Editing a nanobody against a bacterial PIN family toxin

The target is a putative toxin-antitoxin system toxin component of the PIN family, from bacteria.

Target sequence: MKVKILQIIIDTNVLISALRSQFGTSFRLLSLIGDSRFQTNLSVALVLEYEDVSKRPALNLQLTHQEIDDVLDFLCQTASLREIFYLWRPTLRDPKDDFVLELAVESNCDYIVTFNTKDFAEAEKFGIKAIKPNELLQIIGEIK

Starting nanobody, numbered sequentially along the chain: EVQLVESGGGLVQAGGSLRLSCVASGIQIEDSRLAWYRQPPGNERDWVATIGRYRTNYADSVKGRFTVSRDNAKNTLYLQMNSLEPEDTATYYCWDISNGIWGQGTLVTVSS

Predicted structure:
Amino acid sequence: MKVKILQIIIDTNVLISALRSQFGTSFRLLSLIGDSRFQTNLSVALVLEYEDVSKRPALNLQLTHQEIDDVLDFLCQTASLREIFYLWRPTLRDPKDDFVLELAVESNCDYIVTFNTKDFAEAEKFGIKAIKPNELLQIIGEIK
Amino acid sequence: EVQLVESGGGLVQAGGSLRLSCVASGIQIEDSRLAWYRQPPGNERDWVATIGRYRTNYADSVKGRFTVSRDNAKNTLYLQMNSLEPEDTATYYCWDISNGIWGQGTLVTVSS
């Protein structure tokens, strides 16, 4: 029986939560990146959103731009990077949610890890489920 | 190359049952995300059901009447349709979500 590695996408709000606090499940998930139980997936569009959002002064993160760049470099080095060709799919219309869902379909992902699970209800039509960070940690057996 | 071939369509009376098959080549169906869609005459394609590695999901209009399954040994996806209604009349397509590949479709006609 082959052990299957969970394919996931980390939505930007989970990254921001991890950068804001080391005491939550988002931080714990990011600290586990590289673990053989799951594989992260990124696209250029998602990396650009990570950079744009994480560097917004209004978020008041206690990190320099260099420290943010170091985190982004780590995320890119550990992820499977995906090129996305736009597909002929009438269900992919909202640009903000569309590029995350397009990445999930292209990556053959099992989960989108996000706090905004309702925004991705349509993902189930593609066999993908949106879950919160604590739910992923439960699935991989890291927490009870 | 990925190919999907549907079969099993036909004419059936309301209240009847029919099983559609989608035979896949070029992929392993046990590792794939596959869906059934249908296109009623003169209308857009509507989502029917999706089978993933861990979950199967159905459109509300077919829940309790339709069941998706797969036979990994035959590399075949099935759609079991029970309690058919005239509104179920459509061309049914299987779809390989990851590769963007559609089958040719099989026509189901439900007479009243």

All structures here are predicted, and every change in binding comes from a computational assessment of them, not from measurement.

1. The first round changes I to L at position 97, in the nanobody's CDR3, and is predicted to be harmful. Neither the starting design nor the variant can be placed reliably on the target, so contacts cannot explain why moving a branch in the side chain matters. The starting design stays as the baseline.

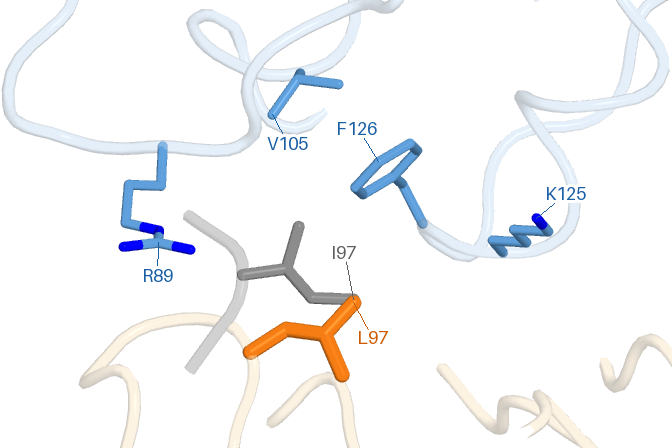
I to L at position 97, with the old side chain in gray, the new one in orange, and target residues R89, V105, K125 and F126 in blue. Only one of the repeated predictions is pictured each time, with dashes for its possible hydrogen bonds; the discussion ignores those that don't recur across predictions.

2. With R to T at position 33, in CDR1, predicted affinity decreases. A long, positive side chain becomes short and neutral, but the binding mode remains uncertain and offers no structural reason. R33 stays.

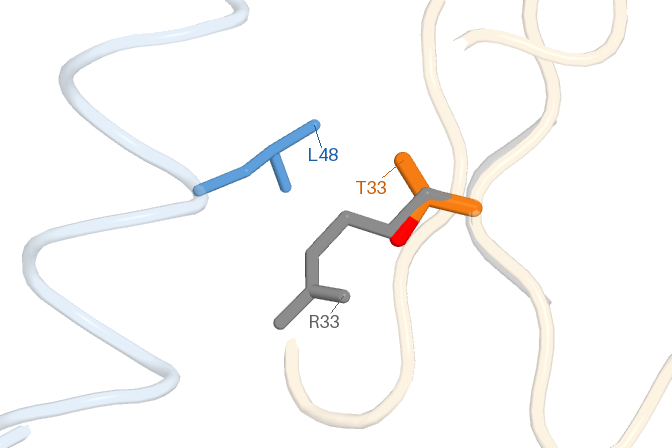
R to T at position 33 near target L48, with the old binder laid onto the new pose.

3. This round combines D to R at position 31 in CDR1 with T to Y at position 50 and N to Y at position 57 in CDR2. The set is predicted to be harmful and is dropped. A charge reversal and two added aromatic rings yield no dependable pose, and no single edit can be blamed.

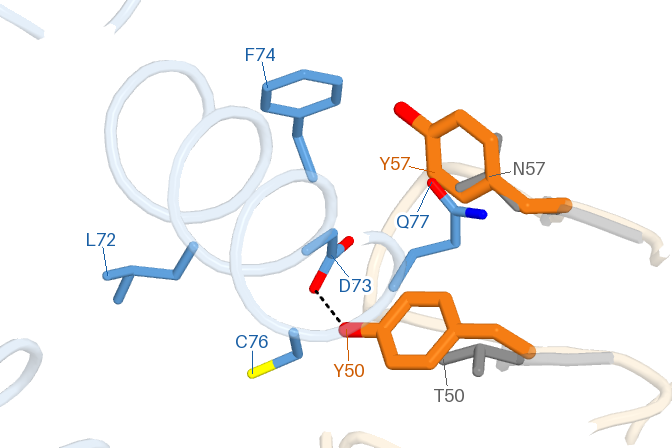
T to Y at position 50 and N to Y at position 57 near target D73, F74 and Q77, with the old binder laid onto the new pose.

4. T to Y at position 50 now comes with N to A at position 57 and, in CDR3, W to K at position 95. Predicted affinity decreases, and the docking is still unresolved. Y50 is shared with the previous round, but neither round isolates it. The baseline is unchanged.

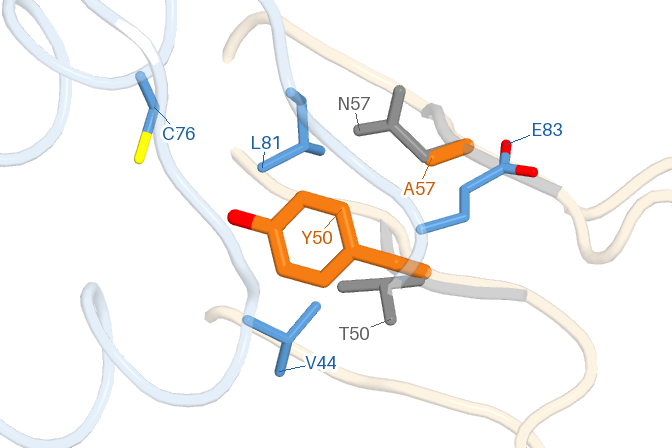
T to Y at position 50 and N to A at position 57 near target V44, C76, L81 and E83, with the old binder superposed on the new pose.

5. Back in CDR1, R to S at position 33 is predicted to be harmful and is not kept. Serine, like threonine, offers a short hydroxyl side chain. Together the two results hint that length or positive charge matters here, though there are no trustworthy contacts to confirm it.

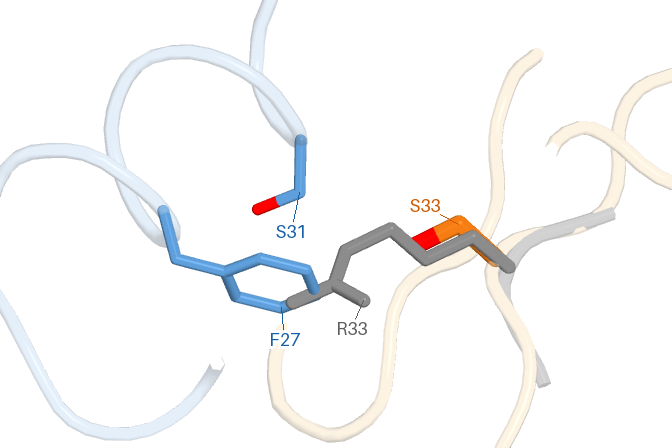
R to S at position 33 near target F27 and S31, with the old binder superposed on the new pose.

6. Changing R to W at position 53, in CDR2, decreases predicted affinity. With a bulky ring in place of the flexible cation, the nanobody still has no settled position on the target, so the cause is unclear. R53 is retained.

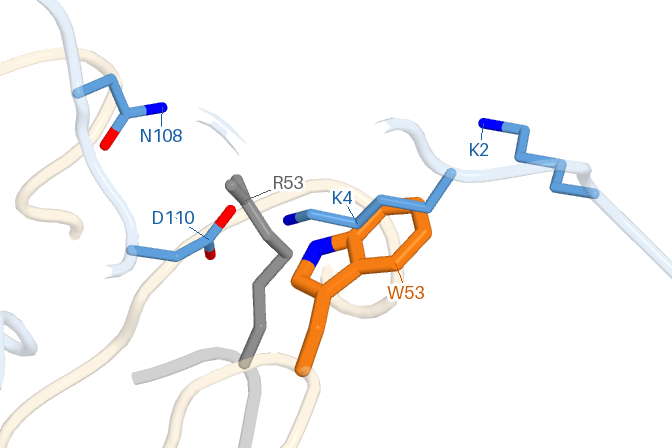
R to W at position 53, with target K2, K4, N108 and D110.

7. The edit R to K at position 33 is predicted to be helpful. The nanobody now takes a well-defined pose, in which K33 hydrogen bonds to target N108 and to the backbone of C109, F126 and G127, while resting against N108 and G127. Lysine's compact ammonium group is well suited to a cluster of carbonyl oxygens. Plausibly serine and threonine cannot reach this cluster, while arginine's broad, flat tip fits it less well. The K33 design becomes the baseline.

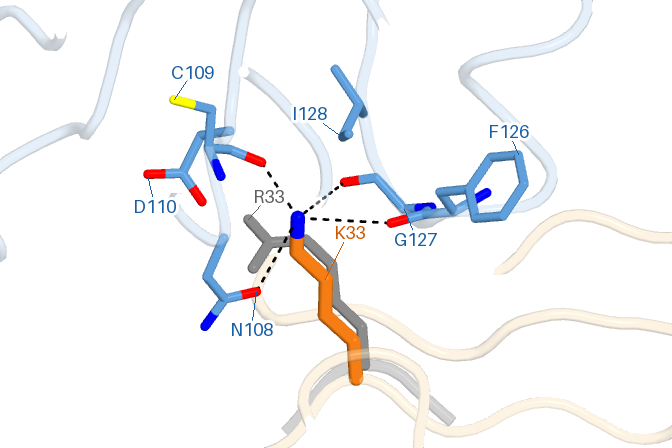
R to K at position 33, with target N108, C109, F126 and G127.

8. After T to E at position 50, in CDR2, predicted affinity decreases sharply. In the baseline, T50 lies against target K125 and hydrogen bonds to its backbone; with E50 the pose is no longer reliable. Glutamate is longer and, when charged, cannot donate a hydrogen bond, so it probably suits this close approach to the backbone poorly. T50 stays.

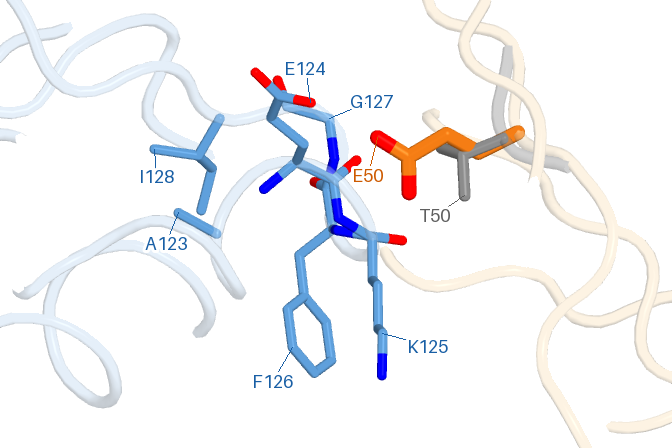
T to E at position 50 near target E124, K125 and F126, with the variant laid onto the earlier design's pose.

9. At the same site, T to S at position 50 is predicted to be very harmful and is discarded. Serine keeps a hydroxyl that could bond to the backbone of target K125, yet the binding mode becomes uncertain. This suggests that threonine's methyl group matters too, either by touching K125 or by holding the hydroxyl in the needed orientation.

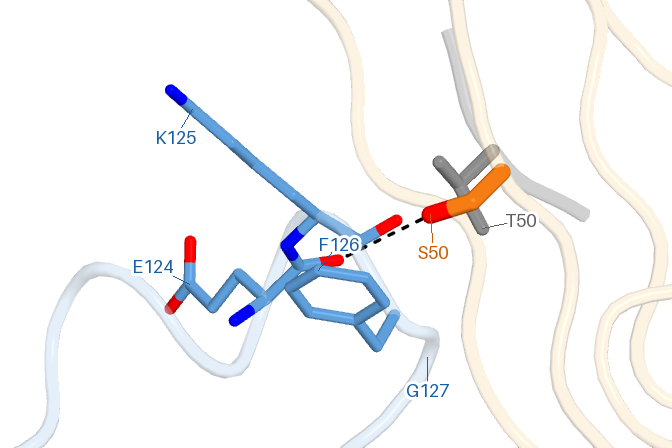
T to S at position 50, with target E124, K125, F126 and G127.

10. With N to S at position 57, in CDR2, predicted affinity increases. N57 sits against target E124, whereas S57 only grazes it, so added contact does not explain the gain. A smaller polar residue may simply be easier to accommodate beside the glutamate. S57 joins the baseline.

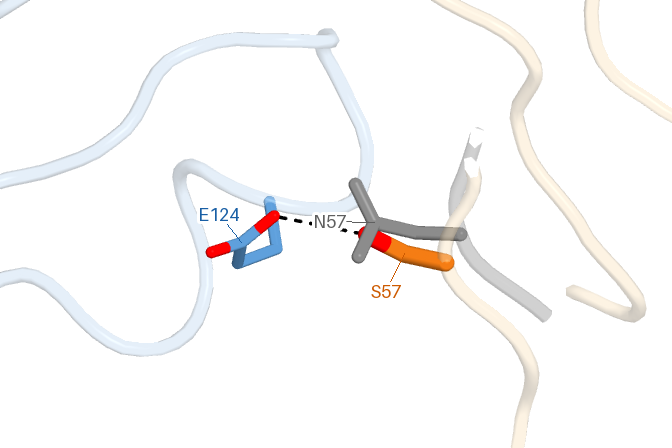
N to S at position 57, with target E124.

11. Also in CDR2, R to F at position 55 is predicted to be helpful. R55 hydrogen bonds to target Y111 and the G127 backbone, and leans on Y111 and K129. F55 gives up those bonds and lies across Y111, G127, I128 and K129, while the nanobody's K33 loses its bond to the target F126 backbone. A gain despite these losses suggests that this patch prefers a flat, nonpolar ring, which costs less to take out of water than a charged group. F55 is carried forward.

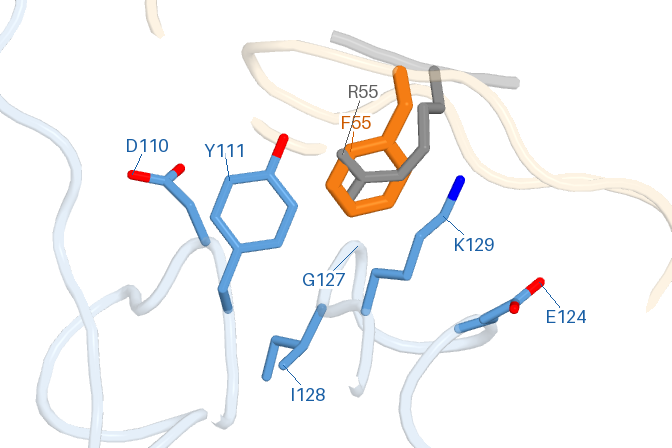
R to F at position 55, with target Y111, G127, I128 and K129.

12. Three CDR2 edits come together: R to H at position 53, F to H at position 55 and T to P at position 56. Predicted affinity decreases. R53's salt bridge and packing with target D110 give way to a hydrogen bond from H53, and H55 keeps only K129 from the patch that F55 covers. Position 56 makes no lasting contact either way, although proline could alter the loop. Elsewhere, the nanobody's D31 gains a salt bridge to target K4, and S57 loses a hydrogen bond it makes to target E124 in the baseline. Reduced packing at position 55 is a plausible contributor, but the effects cannot be separated. None of the edits is kept.

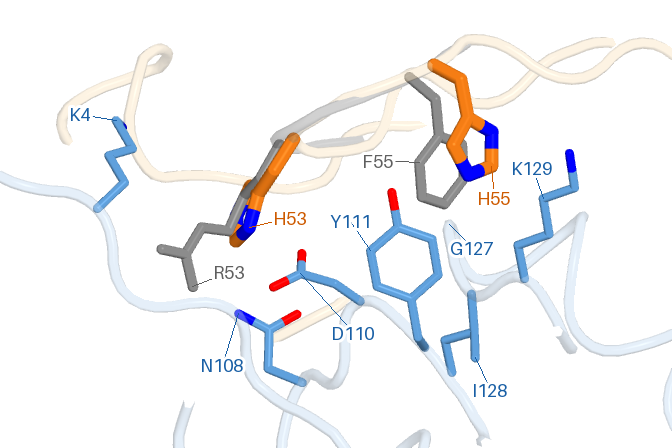
F to H at position 55 and R to H at position 53, with target D110, Y111, G127, I128 and K129.

13. In CDR1, A to E at position 35 is predicted to be strongly harmful. A35 just brushes target K125, and the variant has no dependable pose. A nearby lysine might seem to invite glutamate, but position 35 usually lies on the nanobody's sheet among close neighbors, where a larger, charged group may lack room or water. The baseline keeps A35.

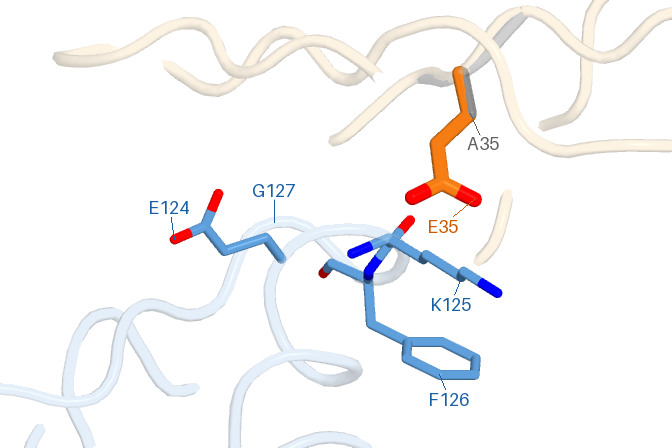
A to E at position 35 near target E124, K125 and F126, with the variant laid onto the earlier design's pose.

14. This round makes Y to R at position 54, F to Y at position 55 and I to R at position 97. Predicted affinity decreases steeply. In the baseline, Y54 nestles against target K4, L6 and D110, F55 covers the Y111 patch, and I97 touches target F126. The variant cannot be placed with confidence. Putting charges at two packing positions may be responsible, though the added hydroxyl at position 55 could also contribute. All three edits are dropped.

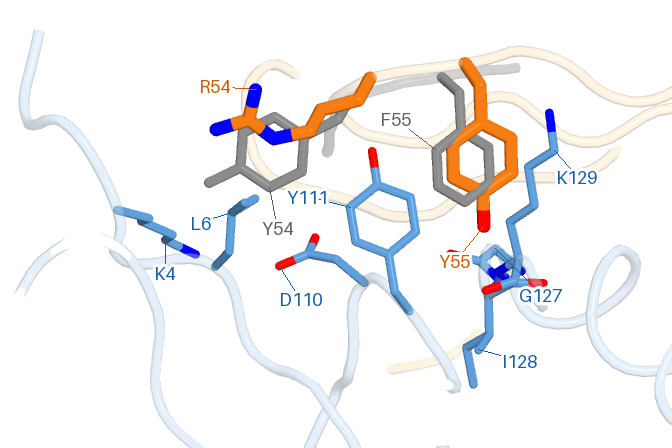
F to Y at position 55 and Y to R at position 54, with target K4, L6, D110, Y111 and K129.

15. The combination of R to N at position 53 in CDR2 with I to V at position 97 and G to R at position 100 in CDR3 is predicted to be helpful. N53 replaces the salt bridge to target D110 with a hydrogen bond, and V97 preserves the nonpolar contact with target F126. R100 forms a salt bridge to target E106, where glycine has no steady contact. That new charge pair is an appealing explanation, but it is not tested alone. All three edits enter the baseline.

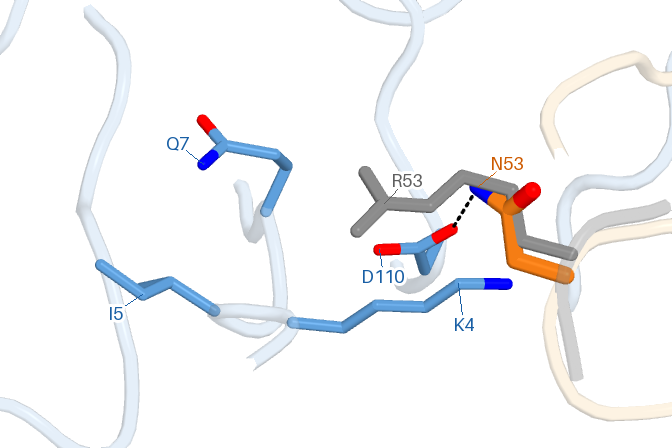
R to N at position 53, with target K4, I5, Q7 and D110.

16. With N to G at position 53, Y to F at position 54 and F to W at position 55, predicted affinity decreases. G53 loses the hydrogen bond to target D110 and only skims K4, while F54 keeps the same partners as Y54. W55 picks up target D110 but leaves G127, and the nanobody's framework residue W47 loses contact with target E124. The missing bond, a looser loop or the bulkier ring could each play a part. The baseline stands.

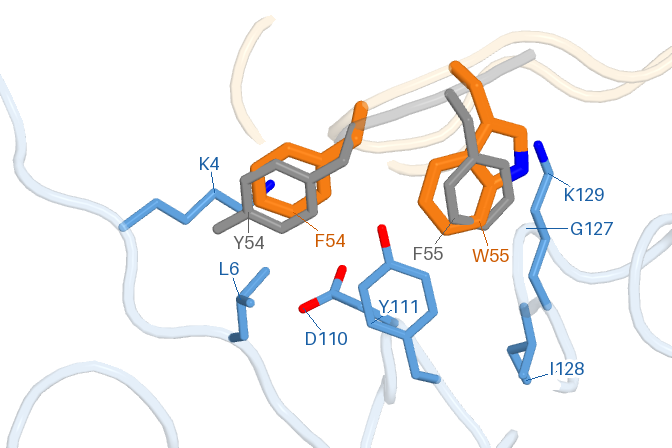
F to W at position 55 and Y to F at position 54, with target K4, L6, D110, Y111, G127 and K129.

The best design overall comes from round 15 and differs from the start by K33, N53, F55, S57, V97 and R100. Its predicted affinity is far higher than the starting nanobody's, and its interface is modelled with confidence.

Final sequence: EVQLVESGGGLVQAGGSLRLSCVASGIQIEDSKLAWYRQPPGNERDWVATIGNYFTSYADSVKGRFTVSRDNAKNTLYLQMNSLEPEDTATYYCWDVSNRIWGQGTLVTVSS

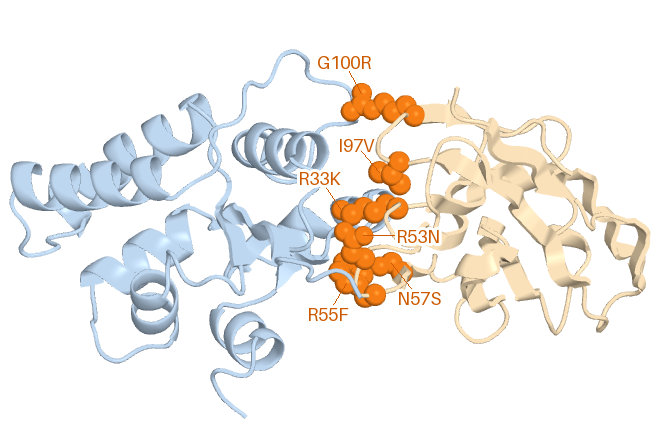
The whole final complex, with the target in pale blue, the nanobody in pale orange and the side chains that differ from the start as orange spheres.

For this target, the predictions favor a binder that engages exposed backbone with closely fitted polar side chains. Lysine at position 33 bonds to target N108 and the backbone of C109 and G127, and threonine at position 50 meets the backbone of K125. Around these, the favored design packs phenylalanine at position 55 onto the target's Y111 patch, tyrosine at position 54 against K4, L6 and D110, W47 against E124 and K125, and W95 and V97 against F126. It meets the target's acidic residues with hydrogen bond donors or a positive charge: N53 at D110, S57 at E124 and R100 at E106. The edits giving N53, V97 and R100 are supported only as a group.

The predictions argue against arginine or short hydroxyl side chains at position 33, serine or glutamate at position 50, and glutamate at position 35. With less certainty, since the edits come in combinations, they also discourage arginine at packing positions 54 and 97, glycine at position 53, and exchanging F55 for a more polar or bulkier ring.